How do you grip a patch of greasy side chains when charged ones crowd in around it? That is the problem posed by this site on an anti-sigma regulatory factor, a Ser/Thr protein kinase from Actinomycetes. Its helices display leucines and valines among glutamates and arginines, which are costly to strip of water unless they find a partner.

The target sequence is: MDTDGAAADEHDGDDRAGPVADLHCPAVPAEPERLAGLRRALTEWAERIGMAVEQVEVVALAGYEALANVAAHAYPDGGGVLDMHAVYRPDTAQVEVTVSDHGSWRRPPAERADMGGRGLVLIRSLAEQAEVTAGTSGTTVRMAWTVVPQAEAVRPSPP

The starting binder is a 126-residue nanobody: QVQLQESGGGLVQAGGSLRLSCAASGRTSGIILTGWYRQAPGKEREFVATISRFGTTYYADSVKGRFTISRDNAKNTVYLQMNSLKPEDTAVYYCAADDPSKYDYDDDGDIPFYYWGQGTQVTVSS

Computed backbone of the complex, before any changes:
């Protein structure tokens, strides 16, 4: 909340913070050069909802790894698109990020974990909840966190 | 730069227990994930367990319920408590840690653990 200190009475200004809209990145070409922009969008979105800096880094890293797995593995013959969607539910302080493809992975995501499949290990290690659903119509990685708010600076104690 | 030092390996009978330690030294403030991988002779290296700096843990199915990963932030040390050990747990166990500042986000899907220890042998006899 970036309300100034003069707004002590129940928030009567026009610049009050509204709900943070979902982040929708539909039908993005599943190409490595697109991933940095998606990571930045996710990072900026998580910052807008007020996550602690360290948690923003975690969410961005997990999201990036899911995107990278799609670009590397979902479309062995090239082409294809991915979808990324992020939603914040203020009532429960939950963030959910999904990354979906419509491809056919050369090696299933579970098998890559056995060969040091760092991407799925990273995702499952970073997210409080992580689910991978793979089928004939593609793969969806769903990740969730409880938001840790950015802490305010500690005021010095009076003498 | 980070160094990882494993300890606690050895020979143990099936059904027994061991605790592995991984002490991290150097510039450890960038580490978000620390974990254990293992490699048996003639097999590929496989994931065992990880712990994040926020305390989130994740385990391979083959060790879940038998192994517990934990960390002592004051000592920069991660532990792997291995109970109910089986001969198939015989392997060299490697500590690994990430460094998100070293990730190349333009890499094609491979964000490896950046730091690795030299490994410690665990042998489970029947």
């Amino acid at each position: 909340m970036d309300t100034d200190g003069a707004a002590a009475d129940e928030h009567d200004g026009d610049d009050r913070a509204g709900p943070v809209a979902d982040l929708h990145c539909p039908a993005v070409p599943a190409e490595p050069e697109r991933l940095a922009g998606l990571r930045r969008a996710l990072t900026e979105w998580a910052e807008r909802i007020g996550m602690a800096v360290e948690q923003v880094e975690v969410v961005a890293l997990a999201g990036y790894e899911a995107l990278a797995n799609v670009a590397a593995h979902a479309y062995p013959d090239g082409g294809g698109v991915l979808d990324m969607h992020a939603v914040y539910r203020p009532d429960t302080a939950q963030v959910e990020v999904t990354v979906s493809d419509h491809g056919s992975w050369r090696r299933p995501p579970a098998e890559r974990a056995d060969m040091g499949g760092r991407g799925l290990v990273l995702i499952r290690s970073l997210a409080e909840q992580a689910e991978v659903t793979a089928g004939t119509s593609g793969t969806t990685v769903r990740m969730a966190w409880t938001v840790v708010p950015q802490a305010e600076a500690v005021r010095p104690s009076p003498p | 730069q980070v160094q990882l030092q494993e300890s606690g390996g050895g020979l143990v009978q099936a059904g027994g227990s061991l605790r592995l330690s991984c002490a991290a030294s150097g510039r450890t403030s960038g580490i978000i994930l620390t974990g254990w991988y293992r490699q048996a002779p003639g097999k590929e290296r496989e994931f065992v367990a990880t712990i994040s700096r926020f305390g989130t843990t994740y385990y391979a199915d083959s060790v879940k319920g038998r192994f517990t990963i934990s960390r002592d932030n004051a000592k920069n040390t991660v532990y792997l408590q291995m109970n109910s050990l089986k001969p198939e747990d015989t392997a060299v166990y490697y500590c690994a840690a990430d460094d998100p500042s070293k990730y190349d986000y333009d890499d094609d899907g491979d964000i490896p653990f950046y730091y690795w220890g030299q490994g410690t042998q665990v042998t489970v006899s029947s």

All structures here are predicted, and the binding verdicts are computed from them rather than measured. Numbering runs sequentially along each chain, not by an antibody scheme. Each round mutates the parent, meaning the best design so far.

Initially, all three binding loops engage. In CDR1, L33 rests on target L122, S125 and L126. In CDR2, T50 hydrogen-bonds to target S125, while in CDR3, Y103 and Y105 meet target L61 and Y64 respectively.

Is the Y58K/Y105L/G109M variant predicted to bind more strongly or more weakly than the parent? Far more weakly. In the parent, Y58 lies against target R124 and S125, Y105 against target R39 and Y64, and G109 grazes target E65 and A68. The variant cannot be placed reliably. Losing two aromatic rings may explain that, but crowding from methionine could too.

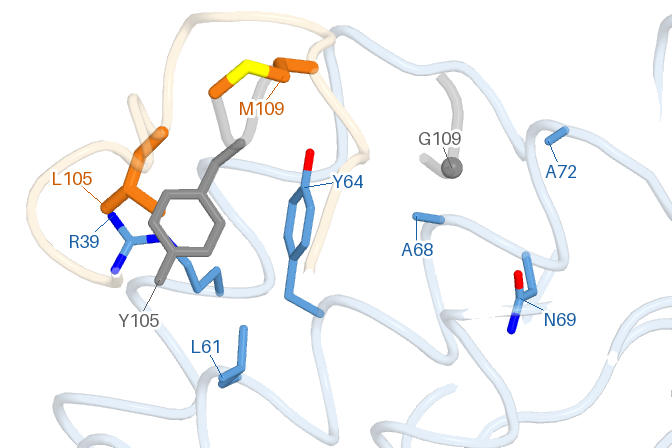
Y105L and G109M on the parent's pose near target R39, Y64 and A68, with old side chains gray, new ones orange and target residues blue. Only one of the repeated predictions is pictured each time, with dashes for its possible hydrogen bonds; the text goes by what most predictions agree on, which may be fewer bonds.

If the binder carried D110A, would its predicted binding get stronger? No, it would stay about the same, so the parent stands. In CDR3, D110 forms salt bridges with target R112 and R118, whereas alanine only brushes target H73 and R112. Those bridges seem to be worth little overall, as is common when water competes for the charges.

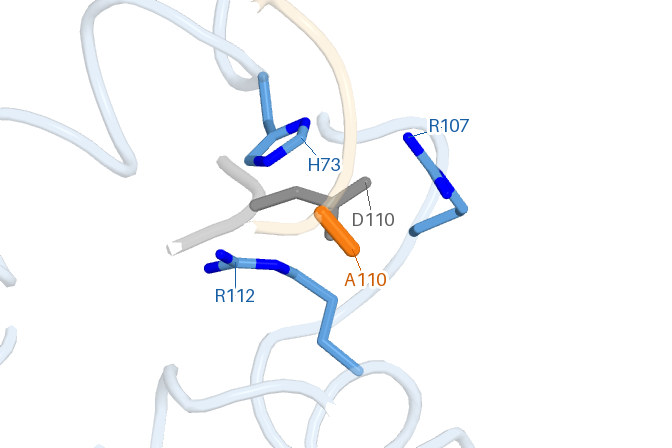
D110A near target H73, R107 and R112, with the old binder laid onto the new pose.

With T50Q/S52H/Y103W, does modelled binding drop, hold or climb? It drops sharply. The parent's T50 and S52 both sit by target S125, and its Y103 leans on target L61. All three replacements are bulkier and may not fit, though the variant yields no trustworthy pose to check.

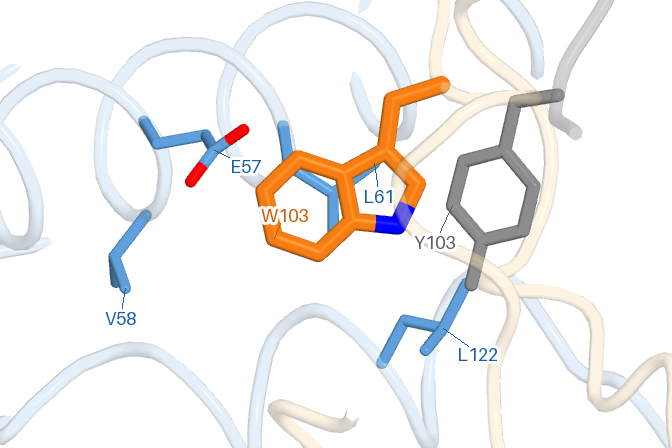
Y103W overlaid on the parent's pose, among target E57, V58, L61 and L122.

Is D108T/G109D/D110A likely to gain or lose affinity? It is predicted to gain, and becomes the new parent. In CDR3, T108 now skims target P32, L35 and Y64, where aspartate had no lasting contact. Neither D109 nor A110 has a steady partner. Elsewhere, binder I32 reaches target L61, and binder E44 pairs with target R112. Since D110A alone changes little, the benefit probably involves the other mutations, perhaps by redistributing the loop's charge.

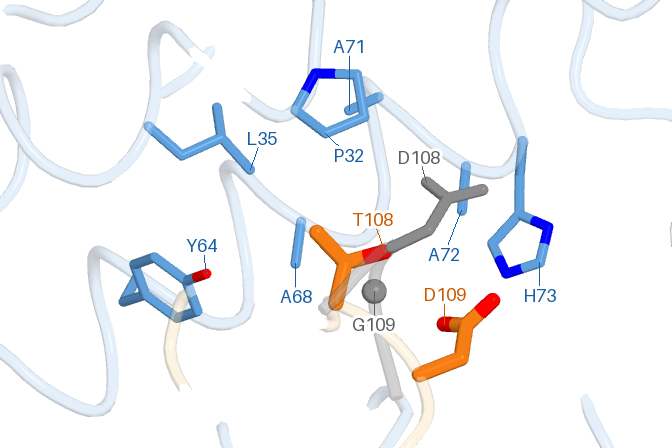
D108T and G109D with target P32, L35, Y64, A68 and H73.

How is predicted binding affected by R53G/Y58P/Y103K? Very negatively. The parent sets R53 against target E54, Y58 against target V121 and R124, and Y103 against target L61 and R118, with a hydrogen bond to the latter. No convincing complex emerges for the variant. Besides removing contact surface, glycine and proline could unsettle the CDR2 backbone.

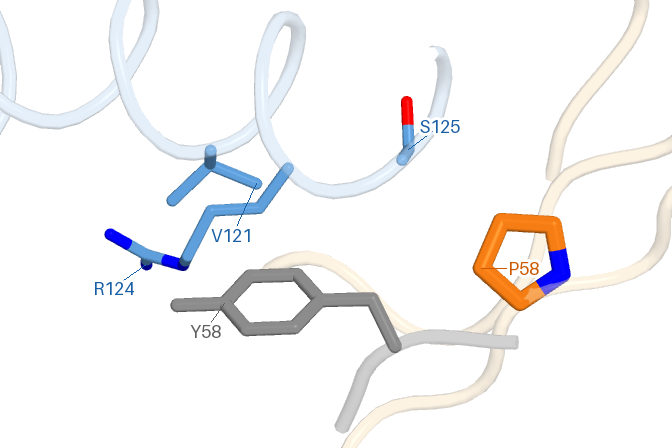
Y58P beside target V121, R124 and S125.

Is D106G a stronger or weaker binder in the model? Neither, it is about level with the parent and is not kept. This CDR3 aspartate has no stable contact, and glycine merely grazes target P32. Binder D107 gains a backbone hydrogen bond to target Y64 while binder E44 loses its salt bridge, changes that may offset each other.

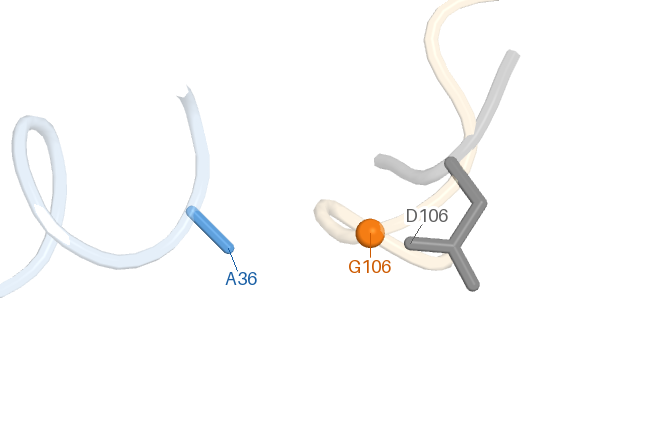
D106G near target A36.

Would T56V be expected to strengthen binding? No, binding stays much the same, and the parent remains. In CDR2, T56 lightly touches target S125, A127 and E128. Valine, similar in size but nonpolar, settles against target E128, while the contacts from binder I32 to target L61 and binder E44 to target R112 lapse. A small greasy group beside a glutamate apparently offers little.

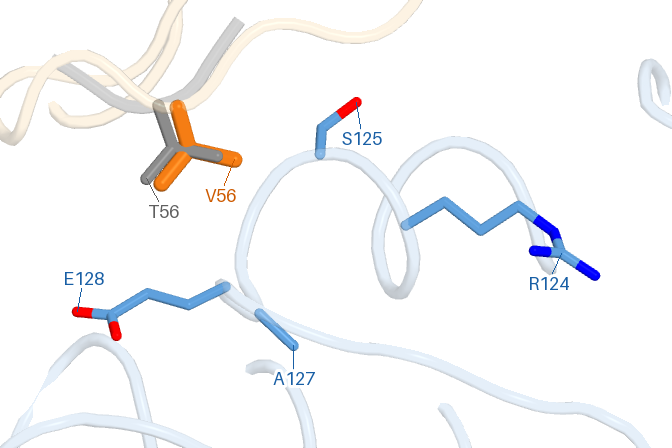
T56V with target R124, S125, A127 and E128.

Does computed binding fall, hold or rise with T56V/Y58T/I111Q? It falls a long way. The parent's Y58 covers target V121 and R124, and its I111 meets target R118 through packing and a backbone hydrogen bond. The variant's placement is too uncertain to read. Because T56V is tolerated alone, suspicion falls on the other two mutations or on the combination.

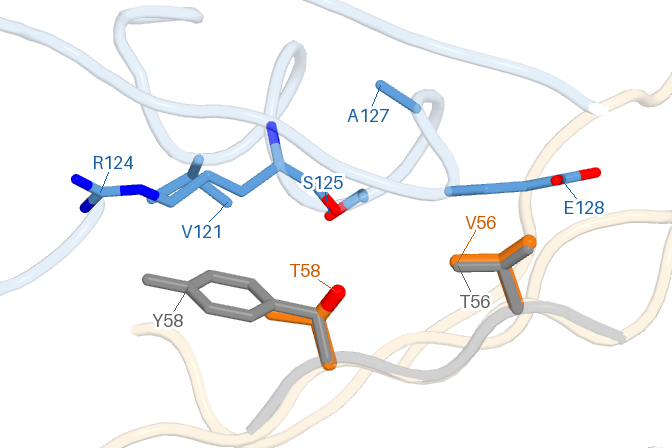
Y58T and T56V on the parent's pose, near target V121, R124, S125 and E128.

Should we expect I32L to gain or lose affinity? Probably neither, and it is not carried forward. Moving the branch point of this CDR1 side chain trades target V58 and L61 for target E57. The binder shifts, losing E44's salt bridge and I111's backbone hydrogen bond. The contacts do not explain why this costs so little.

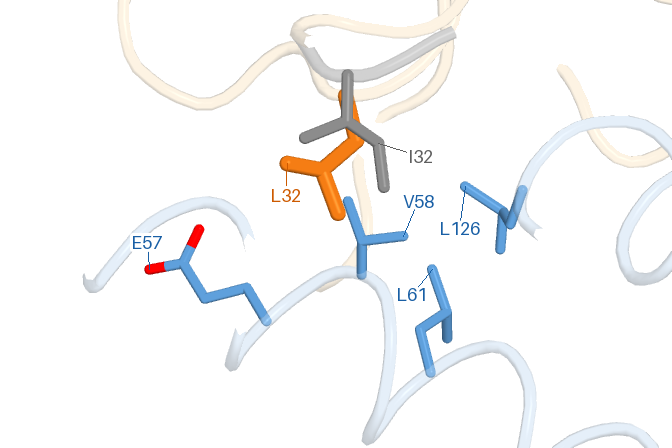
I32L among target E57, V58, L61 and L126.

What does T50S/D98L/D99P do to predicted binding? It improves it greatly, giving a new parent. S50 keeps threonine's hydrogen bond to target S125. In CDR3, D98 only skirted target L61 and L122, whereas L98 nestles against L61. Position 99 has no steady contact before or after.

The pose moves, bringing binder P112 onto target L61, while binder I32 leaves that leucine and binder Y105 stops packing against target Y64. Replacing a carboxylate beside leucines makes chemical sense, and proline may stiffen the loop, but no mutation here is tested alone.

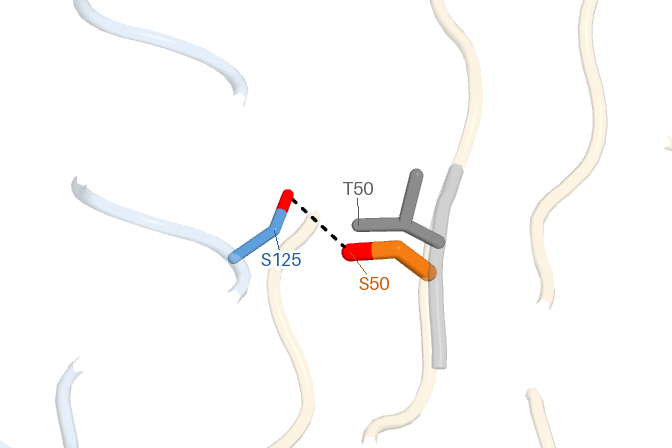
T50S beside target S125.

Does F54Y/T56R/A110T model as stronger or weaker than the parent? Much weaker. In CDR2, Y54 retains phenylalanine's contacts with target E54, Q55 and V148 but loses target V58. T110 gives up the contact that A110 now makes with target Y64, and the shifted pose takes binder P112 off target L61. Yet R56 adds packing and a hydrogen bond to the backbone of target A127, and two CDR3 tyrosines gain contacts, so the size of the loss is not well explained.

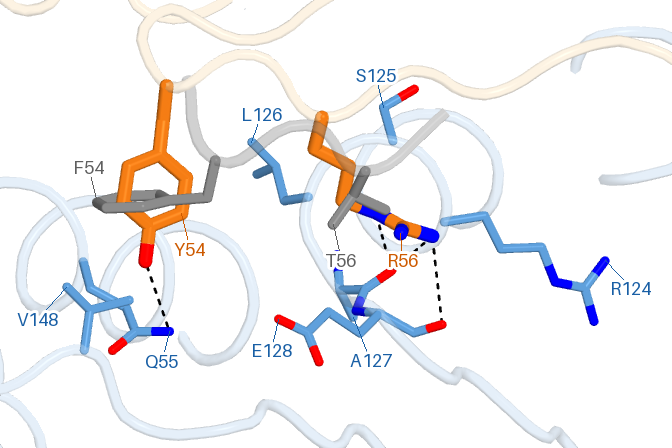
F54Y and T56R with target Q55, A127, E128 and V148.

If the binder carried R53N, would modelled binding get stronger? No, it would weaken. R53 lies along target E54, while the shorter asparagine scarcely reaches target E54 and V58. Binder I32 and F54 also lose their hold on target V58. A long side chain here may help seat the residues around it.

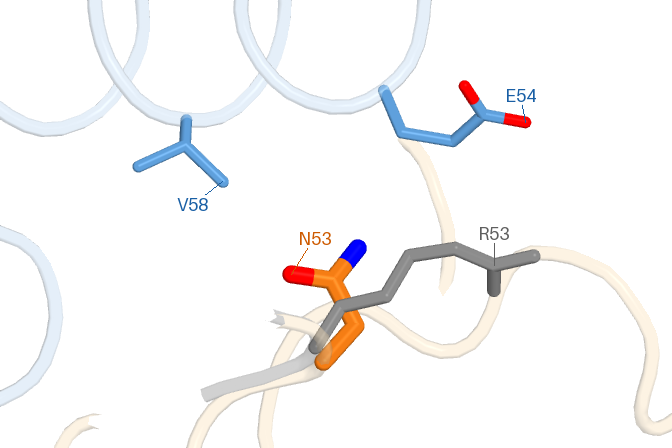
R53N near target E54 and V58.

With T56D/S101K/D109R, does predicted binding climb, hold or drop? It drops steeply. D56 puts a negative charge close to target E128, where threonine was neutral. K101 turns a glancing contact with target E57 into packing, and R109 brushes target R118, where aspartate had no steady partner. The pose also shifts. Repulsion between like charges is a plausible cause at either 56 or 109.

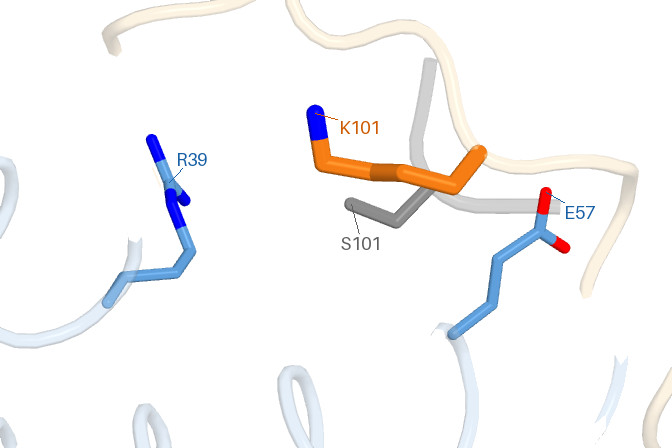
S101K with target R39 and E57.

Is T56Y likely to gain or lose affinity? The prediction is a gain, and it becomes the parent. Where threonine hardly made contact, tyrosine lies against target E128 and W145. The ring's reach to tryptophan, which valine, arginine and aspartate do not show, may be the difference. The binder also resettles: F47 forms a backbone hydrogen bond with target D114 and Y103 meets target L61 and Y64, while Y58 leaves target S125 and P112 leaves target L61.

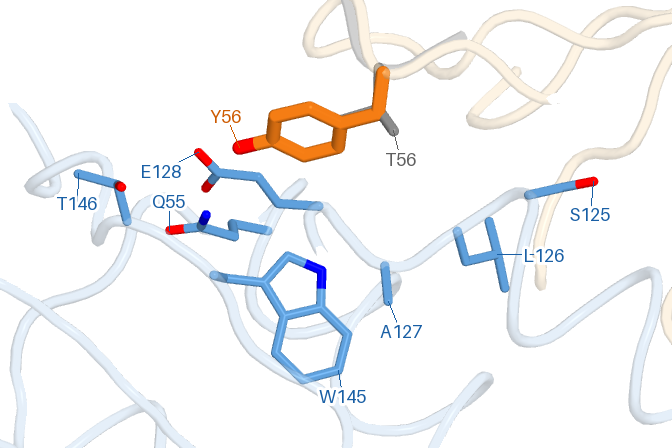
T56Y among target S125, A127, E128 and W145.

How does computed binding respond to Y58D/Y103A/I111L? Very badly. The parent's Y103 contacts target L61, Y64, E65 and L122 and hydrogen-bonds to E65, a job too large for alanine. Its Y58 rests on target R124, while I111 only grazes target G116 and G117. The variant has no dependable pose, but the missing rings are the likeliest cause.

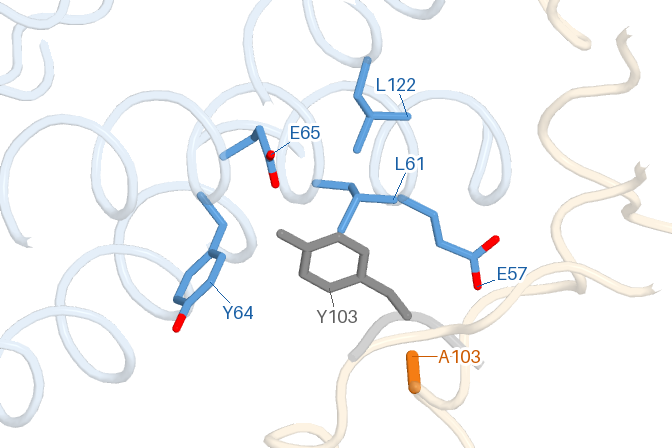
Y103A on the parent's pose, with target L61, Y64, E65 and L122.

Is R53M predicted to be stronger or weaker? Neither, it is roughly on par, and the parent stays. Methionine lies against target E54 as arginine does, though hydrogen bonds from binder F47 to target D114 and binder D109 to target H73 disappear. Taken with R53N, this suggests that length matters more here than positive charge.

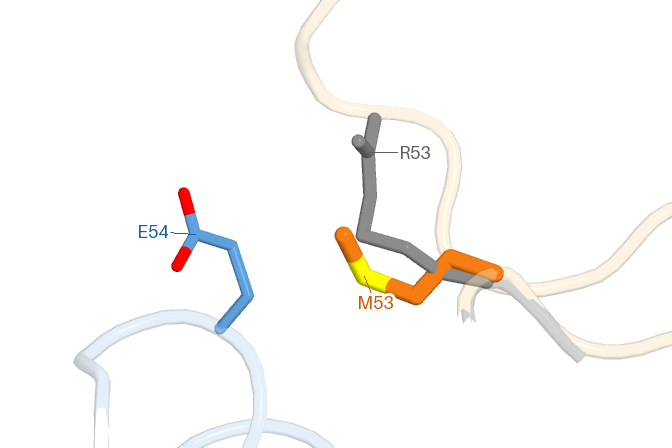
R53M beside target E54.

Would Y56D/Y58F/D109Y strengthen predicted binding? No, it would weaken it severely, leaving no reliable pose. Y56D swaps the ring on target E128 and W145 for an acid, and Y58F removes a hydroxyl from the ring on target R124. D109Y discards a carboxylate that by now hydrogen-bonds to target H73 and pairs with target R118. Any of these could contribute.

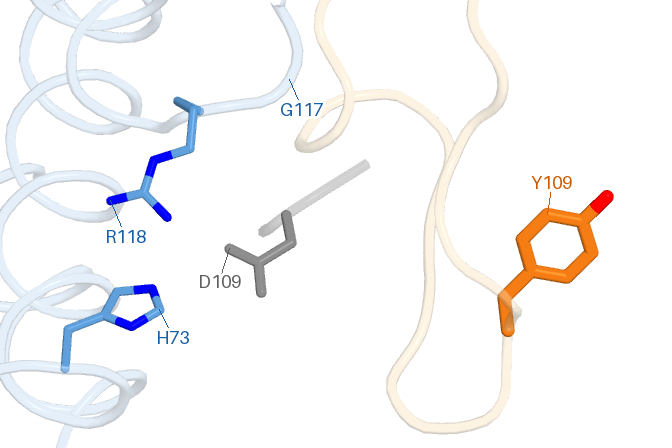
D109Y on the parent's pose, near target H73, G117 and R118.

The best design overall carries T50S/T56Y/D98L/D99P/D108T/G109D/D110A. It is predicted to bind far better than the starting nanobody, with a confidently modelled interface.

Its sequence is: QVQLQESGGGLVQAGGSLRLSCAASGRTSGIILTGWYRQAPGKEREFVASISRFGYTYYADSVKGRFTISRDNAKNTVYLQMNSLKPEDTAVYYCAALPPSKYDYDDTDAIPFYYWGQGTQVTVSS

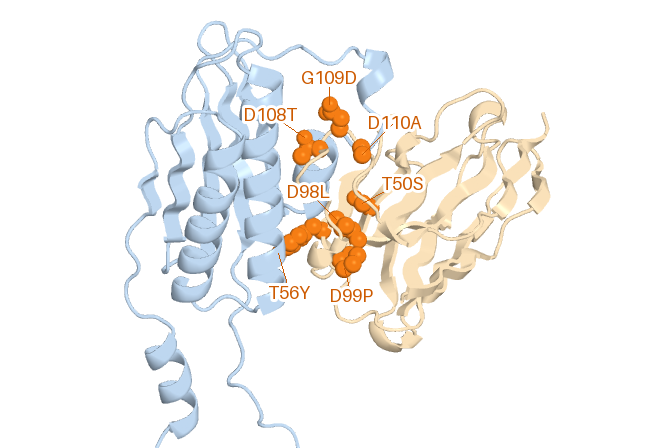
The final complex, with the target pale blue, the binder pale orange and side chains that differ from the start as orange spheres.

So what does this target want? The predictions favor nonpolar and aromatic cover for its helices. Binder I32, L33 and F54 share the surface around target V58 and L126, while Y103, Y105 and P112 cover target L61, Y64 and L122. A less acidic CDR3 containing L98 and P99 is favored too, although that gain comes together with T50S. The clearest single improvement is tyrosine at binder position 56, reaching target W145.

Around that core, the best model has a small hydroxyl side chain at binder position 50 for target S125, and an aspartate at 109 for target H73 and R118. Binder position 53 prefers a long side chain, charged or not, against target E54.

The predictions argue against shortening residue 53 and, less directly, against placing an acid beside target E128 or a base beside target R118. They also favor keeping binder Y58, Y103 and Y105. Every variant that replaces one fares far worse, though always in company with other mutations.